Biochemist: The site on this orphan protein from Gammaproteobacteria mixes aromatic and aliphatic side chains with many carboxylates. How does a small helical binder cover the greasy parts without stranding those charges away from water?

The target is: MNGENEDYFIAKYVAGACDTDDLVNYANDKLNNGVYSDELLDIIDAEPKCWDIVSPLFEKLIAQLPSFEDSIHLIIKHHLKLIAGEKLDPFIQFRLLLNDIDNFDLHENVTKYVGDNVGIEHLYGFYYARDELEVNDNYGVIEIGALMQEESKKWLLEH

The starting minibinder is: SKERVKRIKFNADVFALVIWAKSAAVRLVADLENKELKKKLEEQLKEMKKILSERPEELSKLVKKLLKEAIKIAEKALEKAN

A model of the two together, with the target as the first chain:
């Protein structure tokens, strides 16, 4: 796992987007690539494999966990880079972003914050504008996708 | 199509205002003596009401629903702060 993908994984952990299986898979991937430690082996050998046992072991591996705010920023940056790269479907990629921050979705939880101080508010608007298109409006999908790509590039320049 | 893009951008701007207003309402209830936040929320509440009364035909179904909810939430927060 390269450094950017590792930073993104750790950010997901801090944001609450990882489950126990994700942490065990992380440990297996490290071992399969020739990286070992007692902490990694403790994760693999954990019994039962539950959050309360595995998450403290995972935290011992990480020299310094990012803050929650930094983790949200890293998650957003990861997905917006992929949207701005124009090689992937911007709607699928934004949905994956929303899945990573699901506990903070504003339209389901008015006491939670997502988007208001991180600058992705217009991306929400564009993403949901697709639901207003008629079936088979391929030109509309392309137009909204282009707006999402433009907004993602703007965000990356400003952050 | 230029008209469709303009409508999409308008709805995205209103969506952004809704997100801000809901968050500001929560923050104001947590800090009832924040005069600057209270004033800004009052200003945006006027704008939200103006949009809903003057330009309802330009709003998507989703954005109109969210705008109505944000107005109610902002009004309740301001009532507690007064």
């Amino acid at each position: 796992m390269n450094g950017e993908n590792e930073d993104y994984f750790i950010a997901k952990y801090v944001a609450g987007a990882c489950d126990t299986d994700d942490l065990v898979n992380y440990a297996n991937d490290k071992l399969n690539n020739g990286v070992y430690s007692d902490e990694l082996l403790d994760i693999i050998d954990a019994e039962p494999k539950c959050w309360d046992i595995v998450s403290p072991l995972f935290e011992k591996l990480i020299a310094q966990l990012p803050s929650f705010e930094d983790s949200i920023h890293l998650i957003i940056k990861h997905h917006l880079k992929l949207i701005a790269g124009e090689k992937l479907d911007p709607f699928i990629q934004f949905r994956l972003l929303l899945n990573d921050i699901d506990n903070f979705d504003l339209h389901e939880n008015v006491t939670k914050y997502v988007g208001d101080n991180v600058g992705i508010e217009h991306l929400y608007g564009f993403y949901y504008a697709r639901d207003e298109l008629e079936v088979n409006d391929n030109y509309g999908v392309i137009e909204i996708g282009a707006l999402m790509q433009e907004e993602s590039k703007k965000w990356l320049l400003e952050h | 199509s230029k008209e469709r893009v303009k409508r999409i951008k308008f709805n995205a701007d209103v969506f952004a205002l809704v997100i801000w207003a809901k968050s500001a309402a929560v923050r104001l209830v947590a800090d009832l003596e924040n005069k600057e936040l209270k004033k800004k929320l009052e200003e945006q509440l006027k704008e939200m009401k103006k949009i809903l009364s003057e330009r309802p035909e330009e709003l998507s179904k989703l954005v109109k629903k969210l705008l109505k909810e944000a107005i109610k939430i902002a009004e309740k927060a301001l009532e507690k702060a007064n």

Structural biologist: Every structure and every gain or loss in binding here is computed, with no measurement to confirm it. The residues I number above 100 are the target's, and the rest are the binder's. Each step is compared with the reference, the best design so far.

Biochemist: What happens with S23D and L66W?

Structural biologist: S23, on helix 1, hydrogen-bonds to target D116, while L66, on helix 3, has no steady contact. The pair is expected to hurt. No reliable bound arrangement emerges, possibly because the new carboxylate repels D116, though the bulky tryptophan could also contribute.

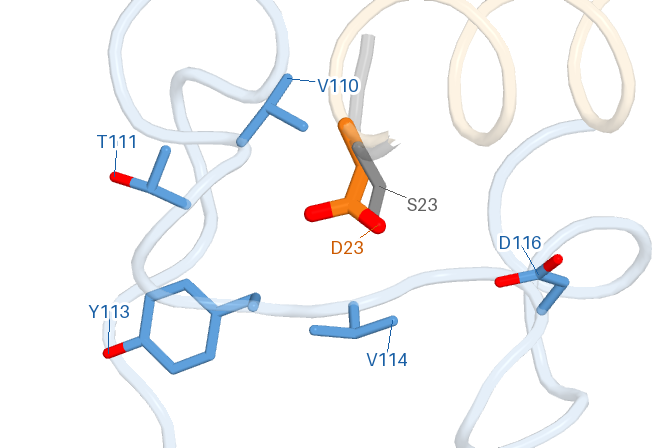
S23D near target V114 and D116, with the old side chain gray, the new one orange and target residues blue. These views use one predicted model apiece and draw its polar contacts as dashes; only those that persist from model to model count as bonds in the text.

Biochemist: And I8L with E57P?

Structural biologist: I8, on helix 1, rests against target F126, I144 and L147; loop residue E57 has no lasting partner. Binding is expected to stay about the same, so neither is kept. L8 retains I144 and L147, suggesting that either aliphatic shape can serve, and S60 and the L62 backbone gain hydrogen bonds to E132.

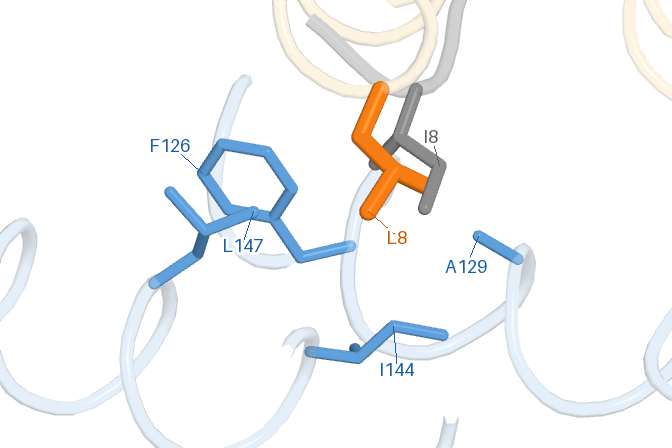
I8L beside target F126, I144 and L147.

Biochemist: What about A12H and L66E?

Structural biologist: A12 lies against target G125 and F126, whereas L66 is outside the interface. These replacements are expected to hurt badly, and the binder cannot be placed with confidence. Histidine may be too large where the helices approach closely, or glutamate may disturb the binder's own packing.

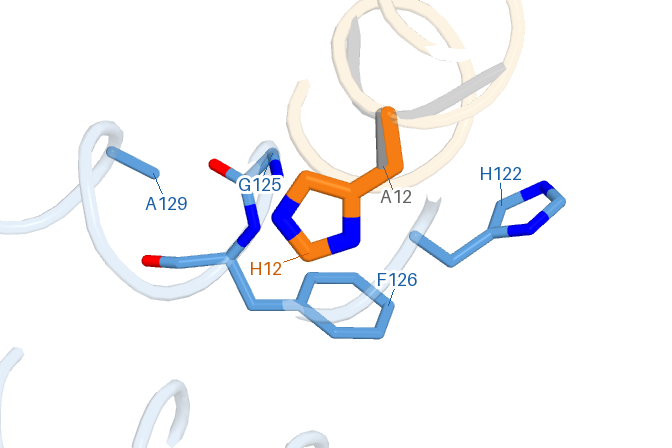
A12H laid onto the earlier pose, near target H122, G125 and F126.

Biochemist: How do F15L and W20F fare?

Structural biologist: On helix 1, F15 covers target Y124, G125 and Y128, and W20 just grazes D116. This step is expected to hurt greatly. There is no convincing complex to inspect, but leucine plausibly fills the space over the glycine less well than a flat ring. W20F may share the blame.

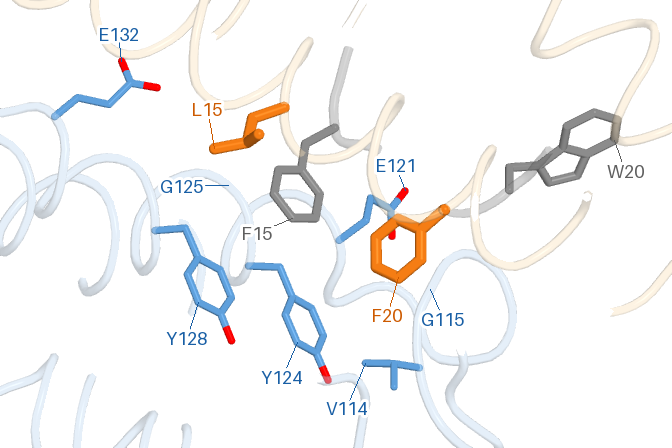
F15L and W20F with target E121, Y124, G125 and Y128.

Biochemist: Suppose the replacements are R4L and S23P?

Structural biologist: R4, early in helix 1, forms salt bridges with target D137 and E143, and S23 bonds to D116. Together they are expected to hurt severely, leaving the docking uncertain. Leucine cannot pair with acids and proline interrupts helical hydrogen bonding, so either could be responsible.

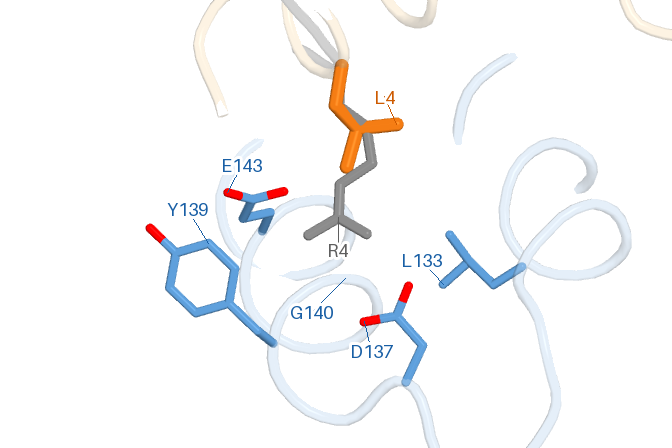
R4L laid onto the earlier pose, near target D137 and E143.

Biochemist: And R4L with I19P?

Structural biologist: R4 has those same bridges, and I19 nestles among target L106, D116, E121 and Y124. This too is expected to hurt a great deal. No dependable placement results; besides the lost charge, proline probably distorts the main binding helix.

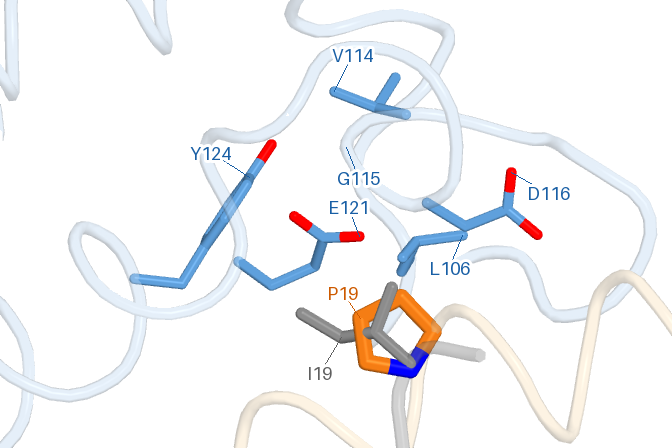
I19P laid onto the earlier pose, among target L106, D116, E121 and Y124.

Biochemist: What of R4Q and L66M?

Structural biologist: Of the old residues, only R4 steadily engages the target, at D137 and E143. The step is expected to hurt, and the binding geometry is unresolved. Glutamine can donate hydrogen bonds but lacks the charge these acids probably favor, although L66M is not ruled out.

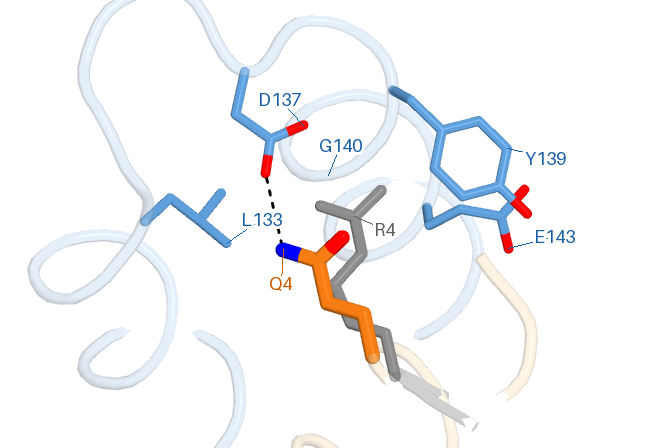
R4Q near target D137 and E143.

Biochemist: How about D13E with A16T?

Structural biologist: Midway along helix 1, D13 hydrogen-bonds to target H122, and A16 sits against E121 and H122. Enlarging both is expected to hurt sharply. With no trustworthy complex, I can only infer that this snug stretch has little spare room.

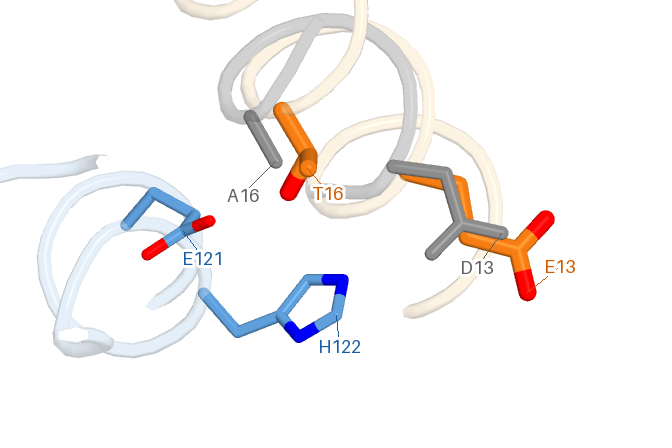
A16T and D13E opposite target E121 and H122.

Biochemist: What comes of I8L with S23N?

Structural biologist: I8 touches target F126, I144 and L147, and S23 bonds to D116. This pair is expected to help, and it becomes the reference. L8 keeps I144 and L147, N23 leaves D116 to lean on V110, and S60 gains a hydrogen bond to E132. Since I8L made little difference alongside E57P, asparagine's longer reach may matter, but neither replacement appears alone.

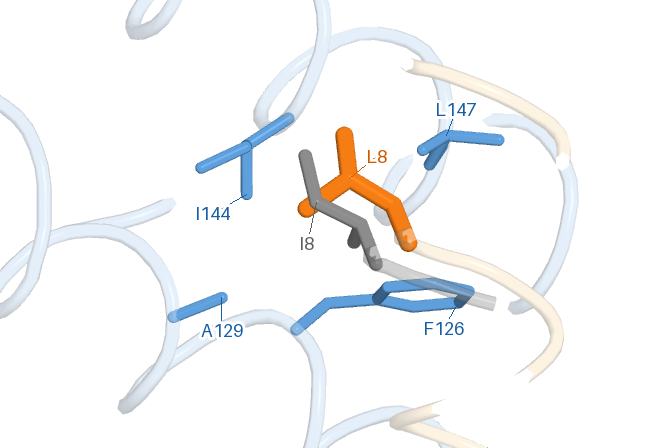
I8L with target F126, A129, I144 and L147.

Biochemist: From there, what do R27K and K40E do?

Structural biologist: R27, late in helix 1, forms a salt bridge with target D116; K40, on helix 2, has no regular contact. The combination is expected to hurt considerably. Yet K27 keeps the bridge and E40 stays out of the interface, so the contacts do not explain it.

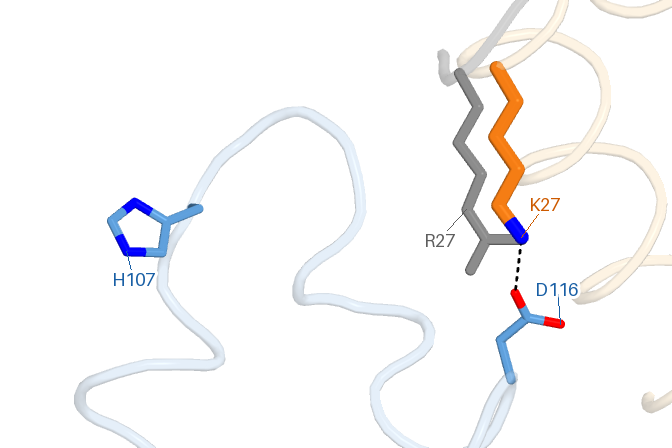
R27K near target H107 and D116.

Biochemist: And L8R with D13P?

Structural biologist: L8 meets target I144 and L147, while D13 bonds to H122. These are expected to hurt heavily, with no credible docking. Likely causes are a charge pushed into a hydrophobic patch, a proline within the helix, or both.

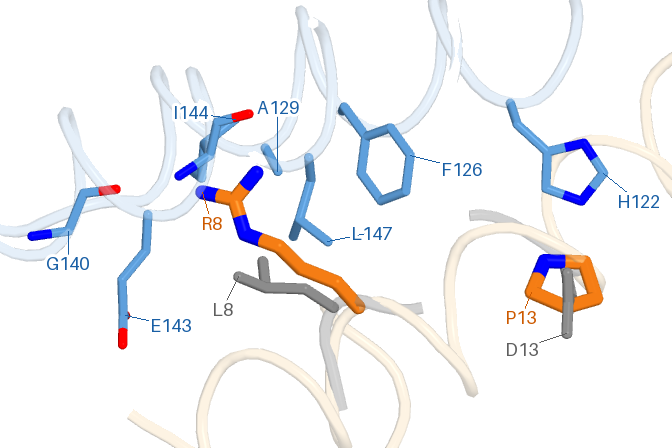
L8R and D13P laid onto the earlier pose, near target H122, I144 and L147.

Biochemist: What about V18S and R27K?

Structural biologist: V18, on helix 1, has no steady target partner, and R27 pairs with D116. The step is expected to hurt substantially. K27 merely brushes G115, and the K61 backbone loses a hydrogen bond to E132. Those losses may matter, as may serine's effect on the fold.

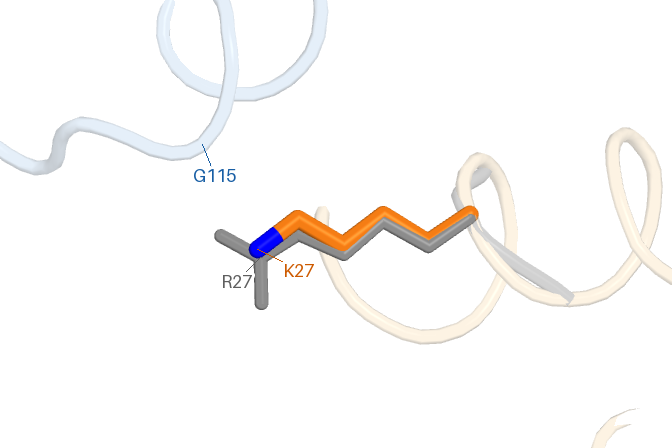
R27K near target G115, with the old binder laid onto the new pose.

Biochemist: How do K22M and A24T turn out?

Structural biologist: Both old residues lie on helix 1 without persistent target contacts. Replacing them is expected to help, and both join the reference. M22 and T24 make no steady contact either, but nearby W20 now lies against E121 and H122 and hydrogen-bonds to E121. The benefit may be indirect, through a better seated indole.

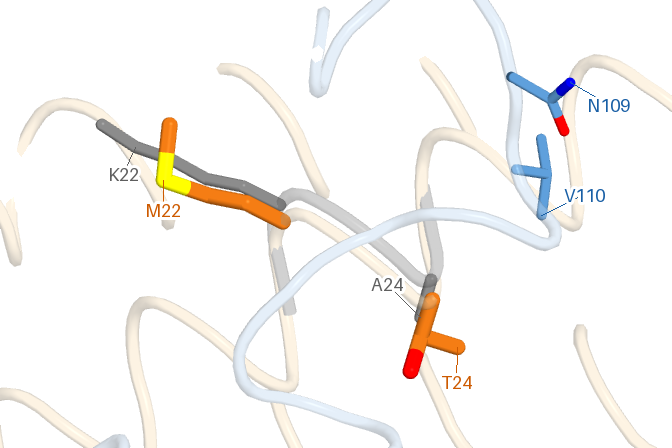
K22M and A24T with target N109 and V110.

Biochemist: What follows from R4G and R27N?

Structural biologist: The arginines bridge to target acids at opposite ends of helix 1, R4 to D137 and E143, and R27 to D116. Removing both is expected to hurt markedly. The binder finds no well-defined position, probably through lost charge pairing, and glycine may also loosen the helix.

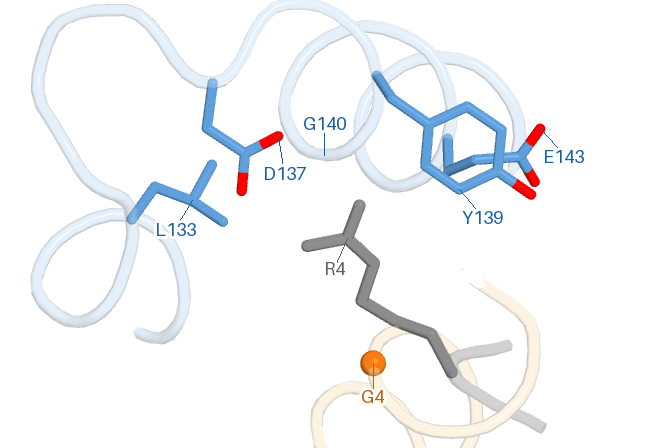
R4G near target D137 and E143.

Biochemist: And V18S with R27K on this reference?

Structural biologist: Again V18 lacks a steady contact and R27 pairs with D116. This time little change is expected, and the reference stands. K27 has no lasting contact, while A16 loses E121 and I19 loses Y124. The contacts leave this tolerance unexplained, though the reseated W20 might make the bridge less necessary.

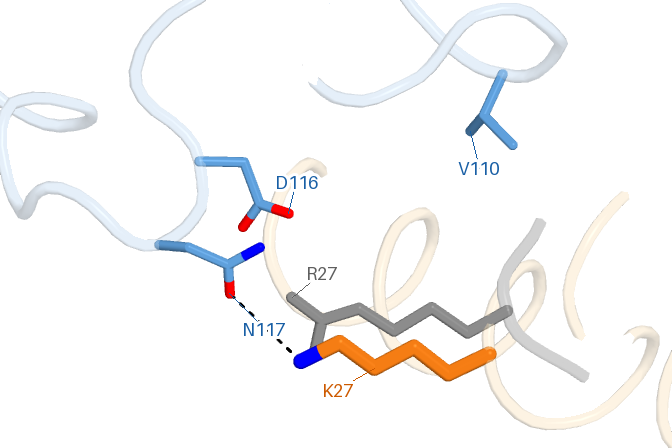
R27K with target V110, D116 and N117.

Biochemist: What happens with L8I and S60E?

Structural biologist: L8 touches target I144 and L147, and loop residue S60 hydrogen-bonds to E132. The pair is expected to hurt strongly. I8 regains F126, but E60 presses against A129 and E132, and the K61 and L62 backbones lose their bonds to E132. Isoleucine is accommodated in the starting design, so I suspect repulsion between the glutamates.

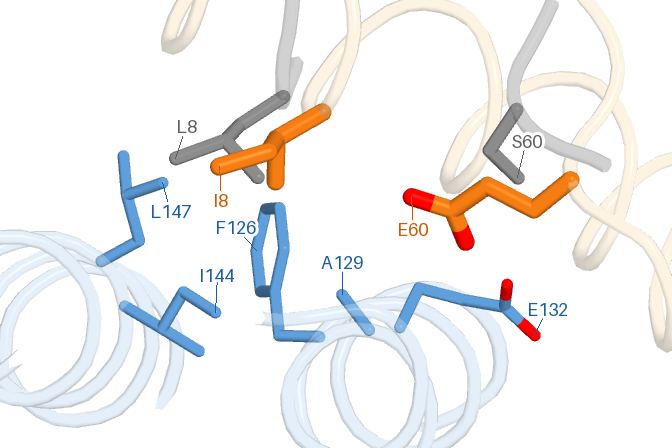
L8I and S60E with target F126, A129, E132, I144 and L147.

Biochemist: And F15T with R27E?

Structural biologist: F15 spans target Y124, G125 and Y128, and R27 bridges to D116. This is expected to hurt badly. T15 reaches only G125, and E27 holds no steady contact. Lost aromatic packing and a like charge near D116 are both plausible causes.

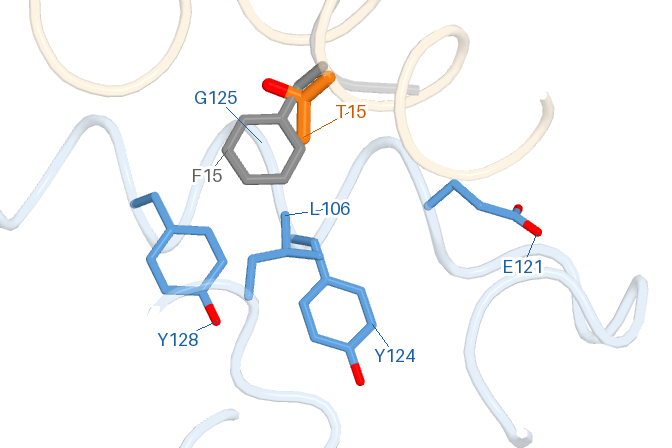
F15T opposite target Y124, G125 and Y128.

Biochemist: Which design comes out best overall?

Structural biologist: The one carrying I8L, K22M, S23N and A24T, which is predicted to bind far better than the start, with a confidently modelled interface.

Its sequence is: SKERVKRLKFNADVFALVIWAMNTAVRLVADLENKELKKKLEEQLKEMKKILSERPEELSKLVKKLLKEAIKIAEKALEKAN

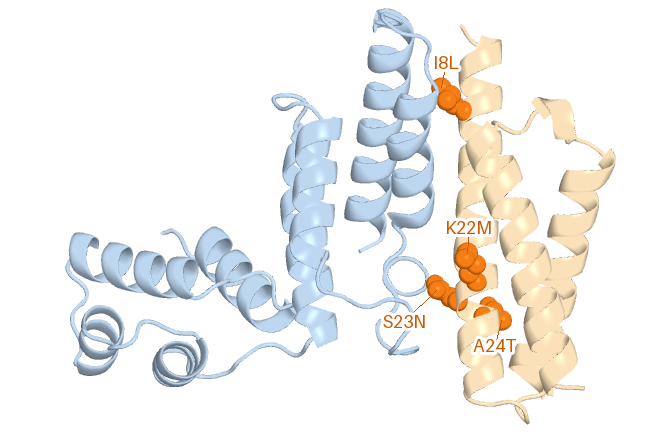
The final complex, with the target pale blue, the binder pale orange and side chains that differ from the start as orange spheres.

Biochemist: So what does this target want from a binder?

Structural biologist: The predictions favor an unbroken helix with a largely hydrophobic face and positive ends. That means an aliphatic residue at 8 for target I144 and L147, an aromatic ring at 15 for Y124 and Y128, and small residues at 12 and 16. I19 adds packing, while D13 and W20 hydrogen-bond to H122 and E121 respectively. Arginine at 4 meets D137 and E143, and arginine at 27 meets D116, though its importance seems to depend on context. M22, N23 and T24 are favored beside this face, and a small polar residue at 60 lets it and the neighboring backbone engage E132.

Because the replacements come in pairs, individual blame remains an inference. Still, the predictions argue against prolines in helix 1, extra bulk at 12 or 16, a smaller side chain at 15, a charge at 8, losing the charge at 4, and acids facing target D116 or E132.